Reshaping a nanobody against a Paracoccus dehydratase

The target is 4a-hydroxytetrahydrobiopterin dehydratase from Paracoccus, and the binder is a 118-residue nanobody. Nothing here has been made or tested, so every structure and binding effect is a computed prediction.

Target sequence: MNRLTAQKASAGVAQLDGWKVKDDTIMRRIKTRDFAEALRIANLAGEVAEQRNHHPEIRLGWGFCRITFTTHDAGGLTQADLDAAAALDAALAGG

Starting binder: QVQLQESGGGLVQAGGSLRLSCAASGTLVRDLTVGWYRQAPGKERELVAGITTRGVTVYADSVKSRFTISRDNAKNTVYLQMNSLKPEDTAVYYCAAYFRDDVSKHYWGQGTQVTVSS

Predicted complex (target, then binder):
């Protein structure tokens, strides 16, 4: 899996609504109405991660769930990170 | 109010094709992330294809290369083109959507039955 250049990473993230590049990661912080919704989103992200065998770091609390992807073996961002982010965004449609 | 309506389902022979439509009203489909889901009897609902507001597409492995999701903003509709259909594709197909800035509000269609006979 080839590490993306900063330019390619930025261009790819611009196609993903709500995701931002931060250092060698992409992250989305999702505002939620309460803690139960943050847990639901975290579980959904976990299901997507298992299906794609590409796992994020997840932080959550009351009112938010933050999902971060990177590719540790590549030392930065790869297309797998962008694909996993898109898959999560699509999965959110069904809750 | 946002509404989604599926159409295009039916009975088809294995190897055949169908095109499902998800027509949106009450909003522009360009503002939605849309997913097609299916649920076969006795199985859990699964995402088969999705398209983001920016047009990025995703597919389940089981339908990759056979199904194509697309959006037609002029007709305010998202499509699922299903080719090379198999009996295991038999299910009720639903479209679901949300605005990217409001993950707590989901909109679902009522579903359309796809039956693939051998």
């Amino acid at each position: 899996m080839n590490r993306l250049t900063a330019q390619k990473a930025s261009a790819g993230v611009a196609q993903l609504d709500g995701w931002k590049v931060k250092d060698d990661t992409i992250m989305r912080r999702i505002k939620t109405r309460d803690f139960a919704e943050a847990l639901r989103i975290a579980n959904l992200a976990g299901e997507v991660a298992e299906q794609r065998n590409h796992h994020p770091e997840i932080r959550l609390g009351w009112g938010f769930c933050r999902i971060t992807f990177t590719t540790h073996d590549a030392g930065g961002l790869t297309q797998a990170d962008l694909d996993a982010a898109a898959a999560l965004d699509a999965a959110l449609a069904g809750g | 109010q946002v509404q989604l309506q599926e159409s295009g389902g039916g009975l088809v022979q294995a190897g055949g094709s169908l095109r499902l439509s998800c027509a949106a009203s009450g909003t522009l489909v360009r503002d939605l992330t849309v997913g097609w889901y299916r649920q076969a009897p006795g199985k859990e609902r699964e995402l088969v294809a999705g398209i983001t507001t920016r047009g990025v597409t995703v597919y389940a492995d089981s339908v990759k290369s056979r199904f194509t999701i697309s959006r037609d903003n002029a007709k305010n509709t998202v499509y699922l083109q299903m080719n090379s259909l198999k009996p295991e594709d038999t299910a009720v197909y639903y479209c679901a959507a949300y605005f990217r800035d409001d993950v707590s509000k989901h909109y679902w269609g009522q579903g359309t039955q796809v039956t693939v006979s051998s």

Numbering runs sequentially along each chain, without an antibody scheme. At the start, the binder's Tyr37, Leu47, Val58, Ala96, Tyr98, His106 and Trp108 line the target's alanine-rich final helix, from Ala86 to Gly94. Its CDR2 loop meets the target's Gln15 and Asp17, while CDR3 also reaches the target's Asp17, Arg28, Ile30, Arg33 and Ile41. Each candidate replaces binder residues in the running best, initially this design.

1. Thr33 in CDR1 grazes the target's Asp89, Ala90 and Ala93, and Val58 in CDR2 rests on the target's Ala86 and Ala87. What do Thr33 to Arg and Val58 to Tyr do to binding? Result: They greatly impair predicted binding, leaving no reliable placement. Either larger side chain could crowd the helix.

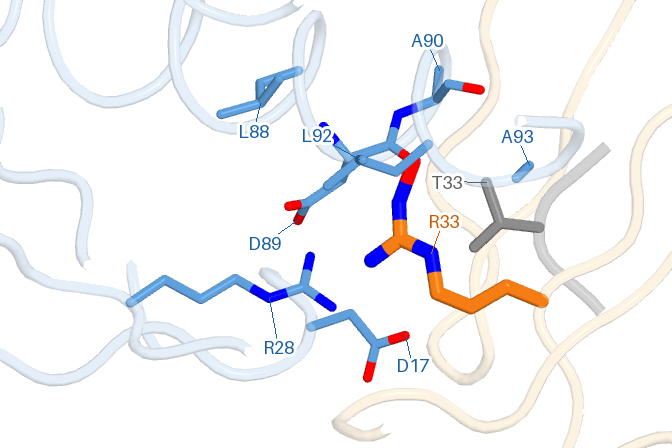
Thr33 to Arg near the target's Asp89, Ala90 and Ala93, with the old side chain gray, the new one orange and target residues blue. Here and below, any dashes link polar atoms that lie close in one sampled model; the text goes by what most predictions agree on, which may be fewer bonds.

2. Arg54 in CDR2 lies against the target's Gln15 and Asp17. Tyr98 in CDR3 contacts the target's Asp89, Leu92 and Ala93, hydrogen bonding to the Asp89 backbone. What happens with Arg54 to Ser and Tyr98 to Glu? Result: Predicted binding deteriorates sharply, and the docking becomes uncertain. Glutamate might be repelled by Asp89, though neither replacement is isolated.

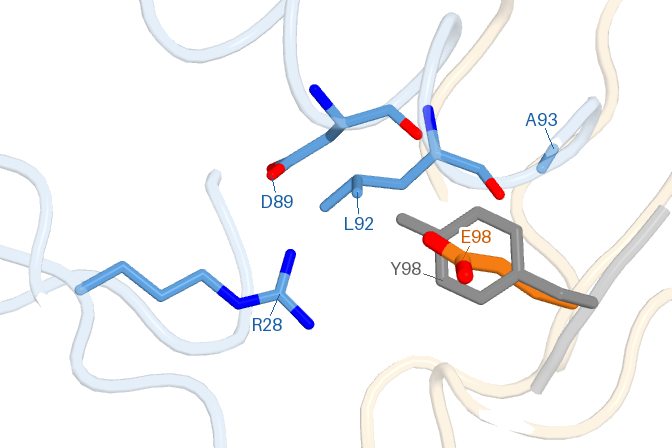
Tyr98 to Glu beside the target's Asp89, Leu92 and Ala93.

3. Gly50, at the base of CDR2, only brushes the target's Ala90. Does Gly50 to Pro improve binding? Result: No, predicted binding is far worse, with no dependable pose. Proline may distort the binder's strand or need room that the helix occupies.

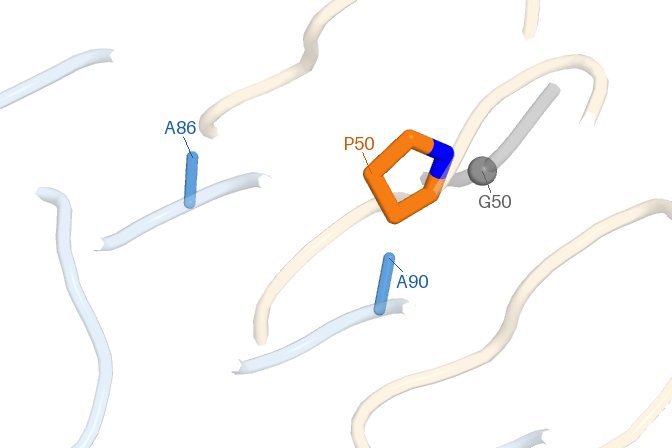
Gly50 to Pro near the target's Ala86 and Ala90.

4. Arg54 still leans on the target's Gln15 and Asp17. Could you check whether Arg54 to Asn gives the target a stronger partner? Result: No, a predicted equivalent, so arginine stays. Asparagine keeps touching Gln15 and hydrogen bonds to its backbone, perhaps offsetting the lost Asp17 contact.

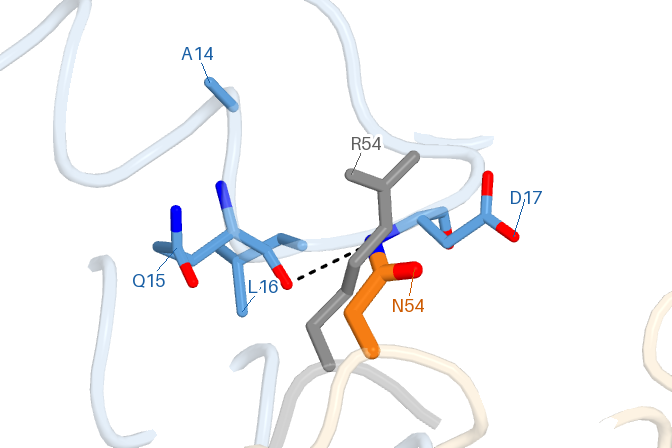
Arg54 to Asn beside the target's Gln15, Leu16 and Asp17.

5. Val58 covers the target's Ala86 and Ala87, and Tyr98 meets the target's Asp89, Leu92 and Ala93. Is the variant with Val58 to Phe and Tyr98 to Trp predicted to bind better? Result: No, predicted far worse, without a trustworthy placement. Both add bulk against the helix, and either may be too large.

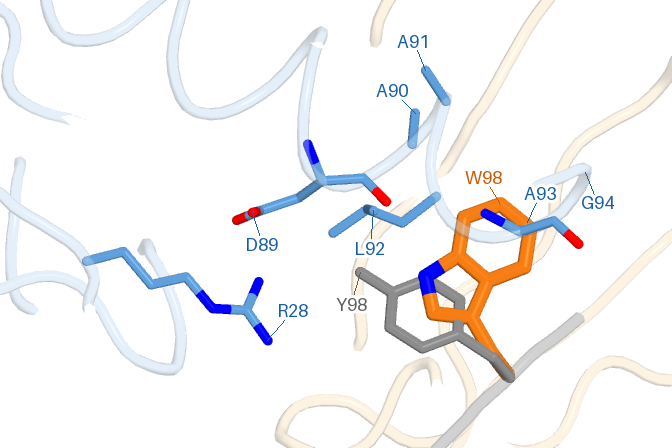
Tyr98 to Trp, overlaid on the earlier pose, near the target's Asp89, Leu92 and Ala93.

6. His106 in CDR3 hydrogen bonds to the backbone of the target's Leu92. What does His106 to Lys do to binding? Result: It enhances predicted binding and enters the running best. Lysine keeps that bond, and the binder's Ser104 gains one to the target's Glu37. A better-seated loop may outweigh lysine's closeness to the target's similarly charged Arg40.

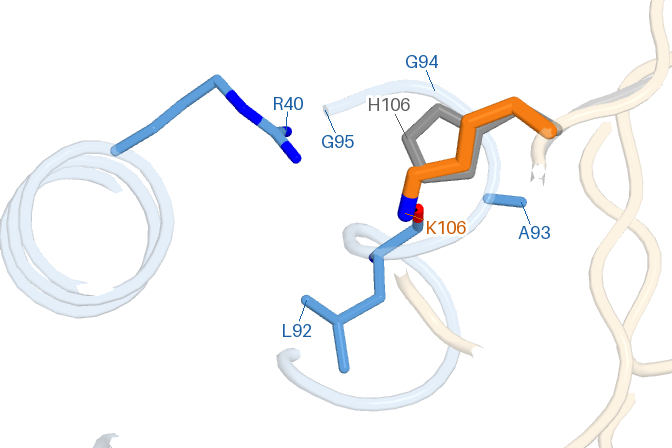
His106 to Lys near the target's Arg40 and Leu92.

7. In CDR3, Arg100 touches and hydrogen bonds to the target's Asp17 and Arg28, placing its positive charge near the latter. Asp102 has no lasting target contact. What happens with Arg100 to Pro and Asp102 to Asn? Result: Predicted binding improves, and both are carried forward. Proline keeps the Asp17 contact and the backbone bond to Arg28, while Asn102 stays clear of the target. The binder's Thr53 gains contact and a backbone bond with Asp17 as its Arg54 lets go. Less repulsion or a stiffer loop could help, but the credit cannot be divided.

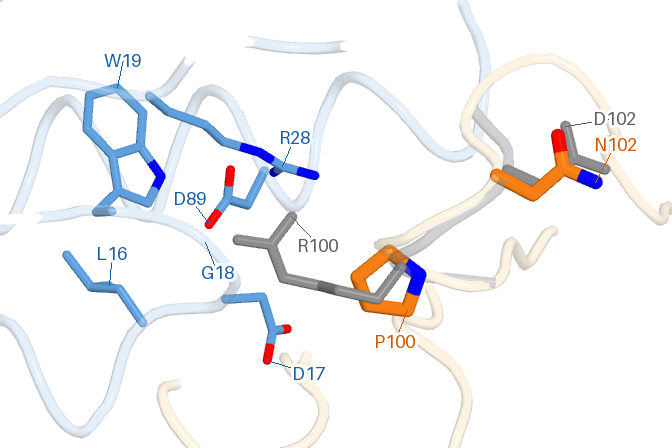
Arg100 to Pro and Asp102 to Asn, with the target's Asp17 and Arg28.

8. Tyr98 bonds to the backbone of the target's Asp89 and rests on its Leu92 and Ala93. Does Tyr98 to Val improve binding? Result: No, the prediction is roughly neutral, and tyrosine stays. Valine loses the bond but keeps both nonpolar contacts, suggesting that the bond is dispensable.

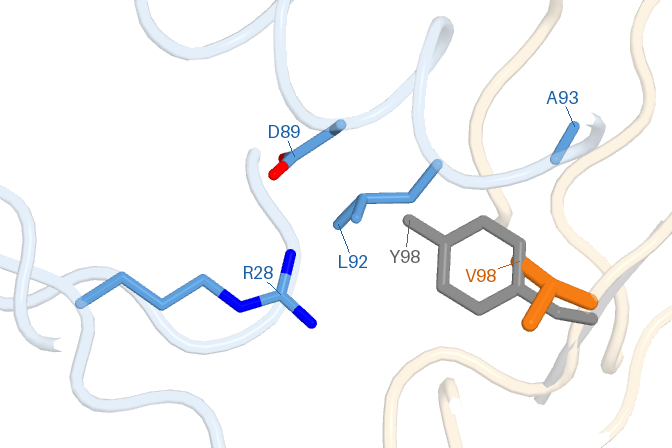
Tyr98 to Val beside the target's Asp89, Leu92 and Ala93.

9. Val56 in CDR2 sits against the target's Gln15. Would Val56 to Ala give the target a stronger partner? Result: No, an equivalent one in the model, so valine remains. Alanine still reaches Gln15, and the binder's Thr52 gains a bond to that residue's backbone, possibly compensating for the smaller side chain.

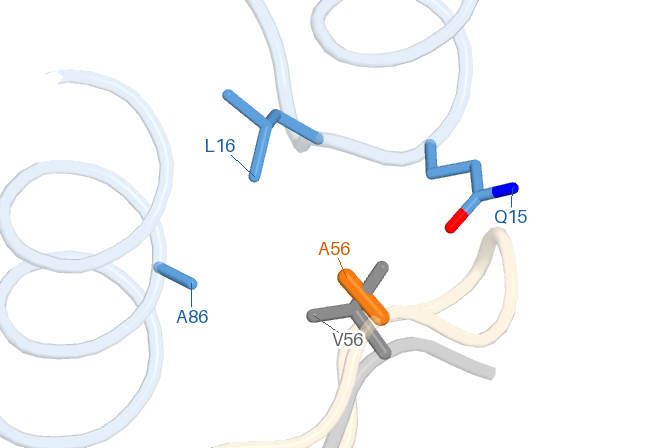
Val56 to Ala near the target's Gln15 and Leu16.

10. Arg54 now touches only the target's Gln15. Is the Arg54 to Gly variant predicted to be the better binder? Result: Yes, predicted better, and it becomes the running best. Glycine forms a backbone-to-backbone hydrogen bond with Gln15. The binder's Thr52 also bonds to the Gln15 backbone, and its Val56 reaches the target's Leu16. Having no side chain probably lets the loop settle closer.

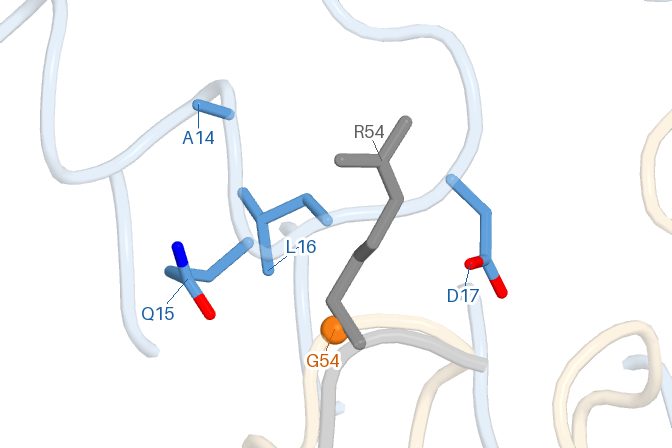
Arg54 to Gly beside the target's Gln15, Leu16 and Asp17.

11. Gly54 pairs its backbone with that of the target's Gln15. What does Gly54 to Tyr do to binding? Result: It severely impairs predicted binding. Tyrosine contacts the target's Gln15 and Leu16 and hydrogen bonds to its Asp89, but the backbone pairing disappears, along with bonds from the binder's Thr52 and Thr53. The ring seems to pry CDR2 away, costing more than it adds.

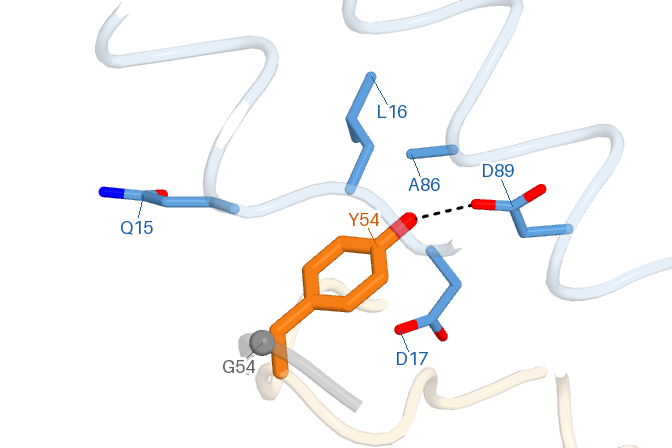
Gly54 to Tyr among the target's Gln15, Leu16 and Asp89.

12. Val29 in CDR1 makes no steady contact with the target. What happens with Val29 to Ile? Result: Predicted binding stays about level, and valine is retained. Isoleucine does not engage the target either, so its extra carbon probably matters little.

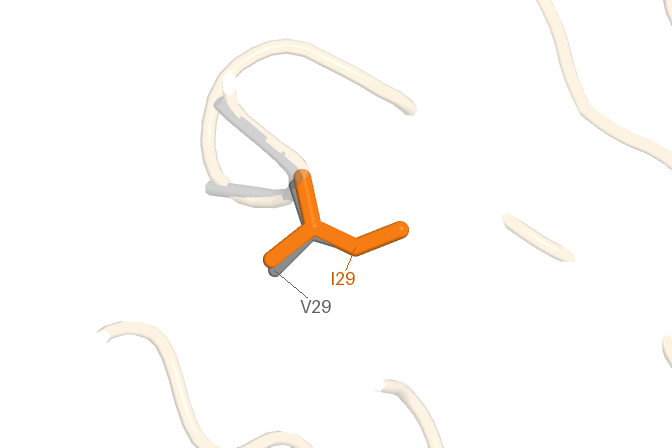
Val29 to Ile, with no target residue close enough to draw.

13. Neither Val29 nor Asp31 in CDR1 holds on to the target. Do Val29 to Ile and Asp31 to Ile together improve binding? Result: No, predicted binding is far worse, and no convincing pose emerges. Since Ile29 alone is neutral, suspicion falls on Ile31 or the combination. The contacts offer no explanation.

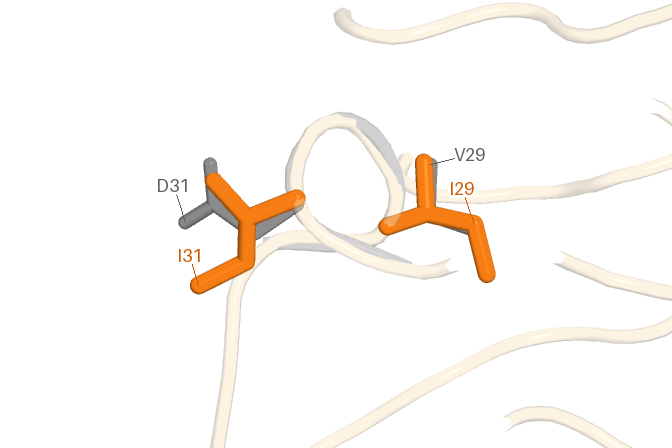
Val29 to Ile and Asp31 to Ile, overlaid on the earlier pose, with no target residue within drawing range.

14. Arg30 in CDR1 also lacks a stable target contact. Could you check whether Arg30 to Ser makes a stronger partner? Result: No, a predicted equivalent, so arginine stays. Serine likewise sits outside the interface, which probably explains the tolerance.

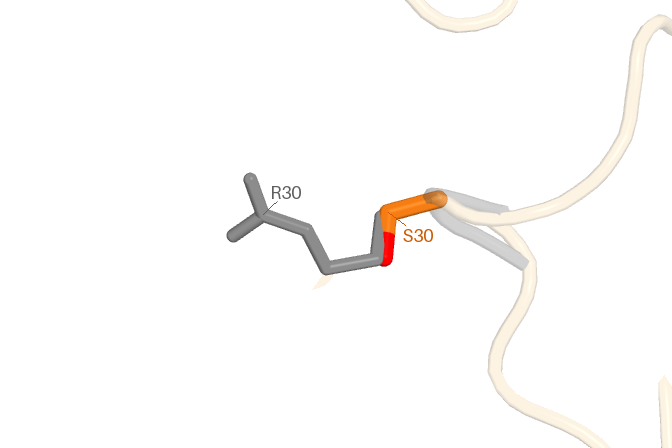
Arg30 to Ser, with no target residue near enough to show.

15. Phe99 in CDR3 has no regular target contact, while Pro100 touches the target's Asp17 and bonds through its backbone to the target's Arg28. Is the variant with Phe99 to Arg and Pro100 to Arg predicted to bind better? Result: No, predicted worse. Arg100 keeps proline's contacts and Arg99 makes none, so contacts explain little. Added positive charge or a looser loop might be responsible.

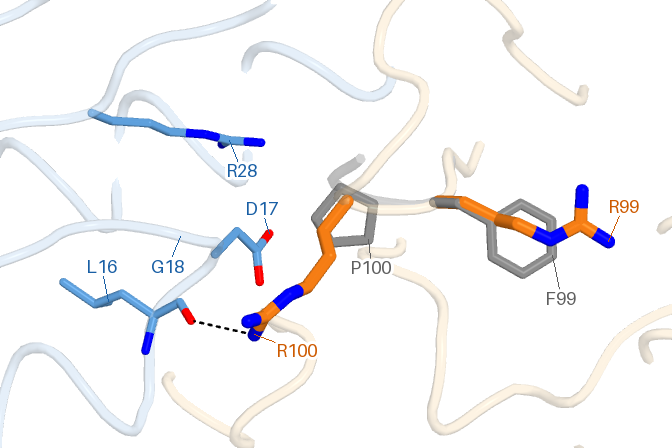
Phe99 to Arg and Pro100 to Arg, with the target's Asp17 and Arg28.

16. Ser104 in CDR3 hydrogen bonds to the target's Glu37. What does Ser104 to Met do to binding? Result: It impairs predicted binding. Methionine lies against the target's Thr32, Glu37 and Ile41 but loses the bond. A hydroxyl apparently suits the charged glutamate better than a greasy chain does.

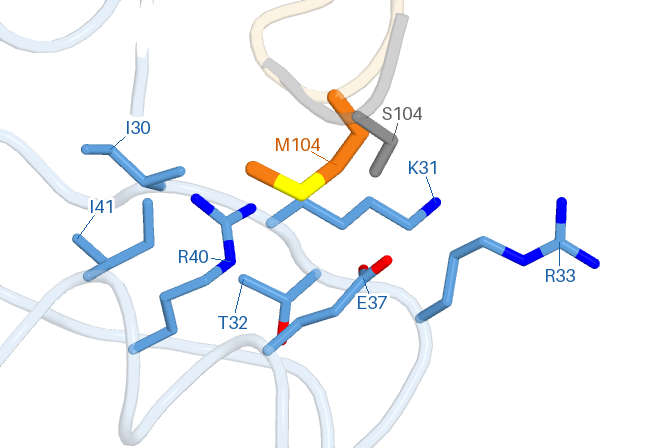
Ser104 to Met near the target's Thr32, Glu37 and Ile41.

17. Thr33 now hydrogen bonds to the target's Asp17. What happens with Thr33 to Glu? Result: Predicted binding deteriorates greatly. Glutamate loses that bond and sits near the target's negative Asp89, while the binder's Thr52, Thr53 and Gly54 lose bonds to the target's Gln15 and Asp17. Repulsion or added length probably unseats neighboring CDR2.

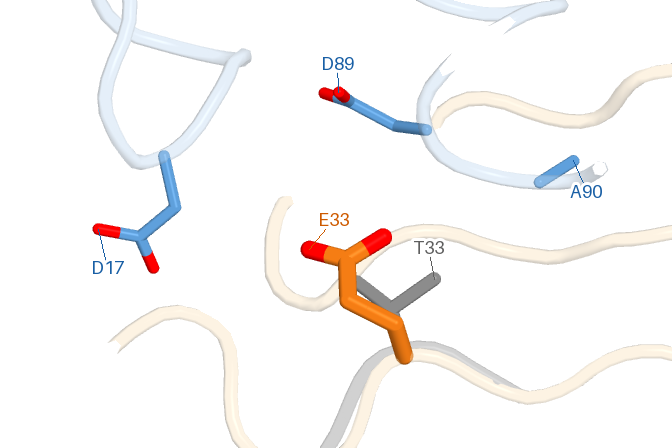
Thr33 to Glu near the target's Asp17, Asp89 and Ala90.

18. Gly55 in CDR2 just skims the target's Gln15. Does Gly55 to Leu improve binding? Result: No, it is roughly neutral in the prediction, and glycine stays. Leucine's contact is equally faint, suggesting that it points away from the target.

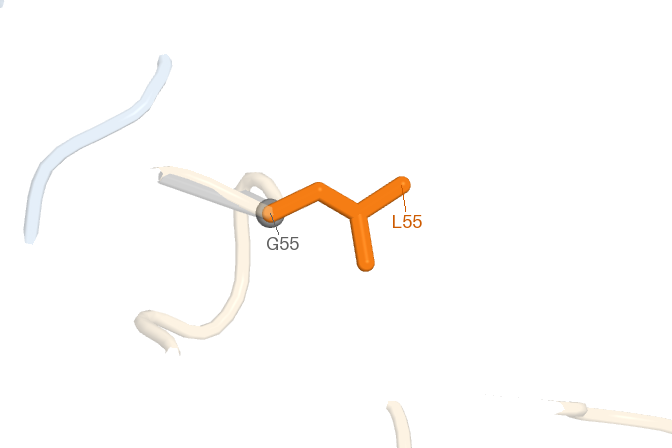
Gly55 to Leu, with no target residue close enough to draw.

19. Gly50 lightly touches the target's Ala90. Would Gly50 to Asp give the target a stronger partner? Result: No, a far weaker one is predicted, with no credible docking. Proline fares similarly here, so lack of room is a plausible shared cause, and burying a charge could add to it.

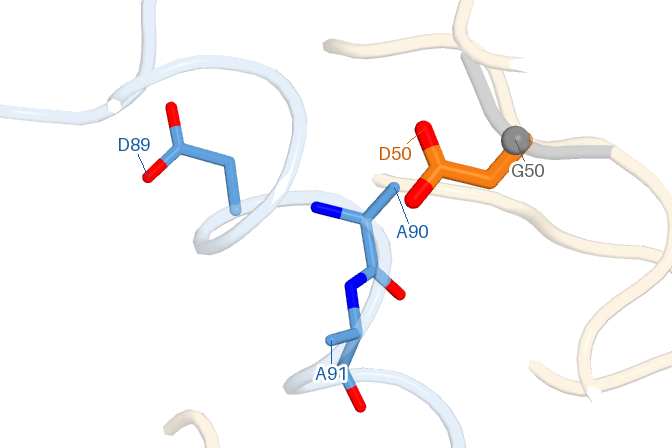
Gly50 to Asp, overlaid on the earlier pose, near the target's Asp89, Ala90 and Ala91.

The overall best is candidate 10, carrying Arg54 to Gly, Arg100 to Pro, Asp102 to Asn and His106 to Lys. It is predicted to bind far better than the starting design, with a confidently modelled interface.

Final binder: QVQLQESGGGLVQAGGSLRLSCAASGTLVRDLTVGWYRQAPGKERELVAGITTGGVTVYADSVKSRFTISRDNAKNTVYLQMNSLKPEDTAVYYCAAYFPDNVSKKYWGQGTQVTVSS

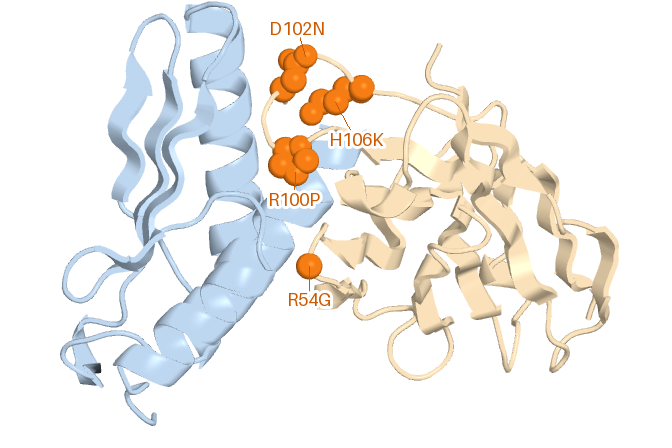
The final complex, with the target pale blue, the binder pale orange and side chains that differ from the start as orange spheres.

What does this target want? Along its final helix, the predictions favor a close, largely nonpolar surface formed by the binder's Tyr37, Leu47, Val58, Ala96, Tyr98 and Trp108, with glycine at position 50. Valine can stand in at binder position 98, whereas paired replacements that enlarge position 58 fare badly.

Around the target's Gln15 and Asp17, they favor small residues that hydrogen bond: the binder's Thr33, Thr52, Thr53 and Gly54. In CDR3, they favor Ser104 facing the target's Glu37, Lys106 reaching the backbone of the target's Leu92, and Pro100 by the target's Arg28, together with Asn102. Binder positions 29, 30, 55 and 56 tolerate the single replacements tried.

The predictions argue against proline or aspartate at binder position 50, a large ring at 54, a negative charge at 33, methionine at 104, paired arginines at 99 and 100, and paired isoleucines at 29 and 31. Extra side-chain contact tends not to pay here when it displaces the loops' hydrogen bonds.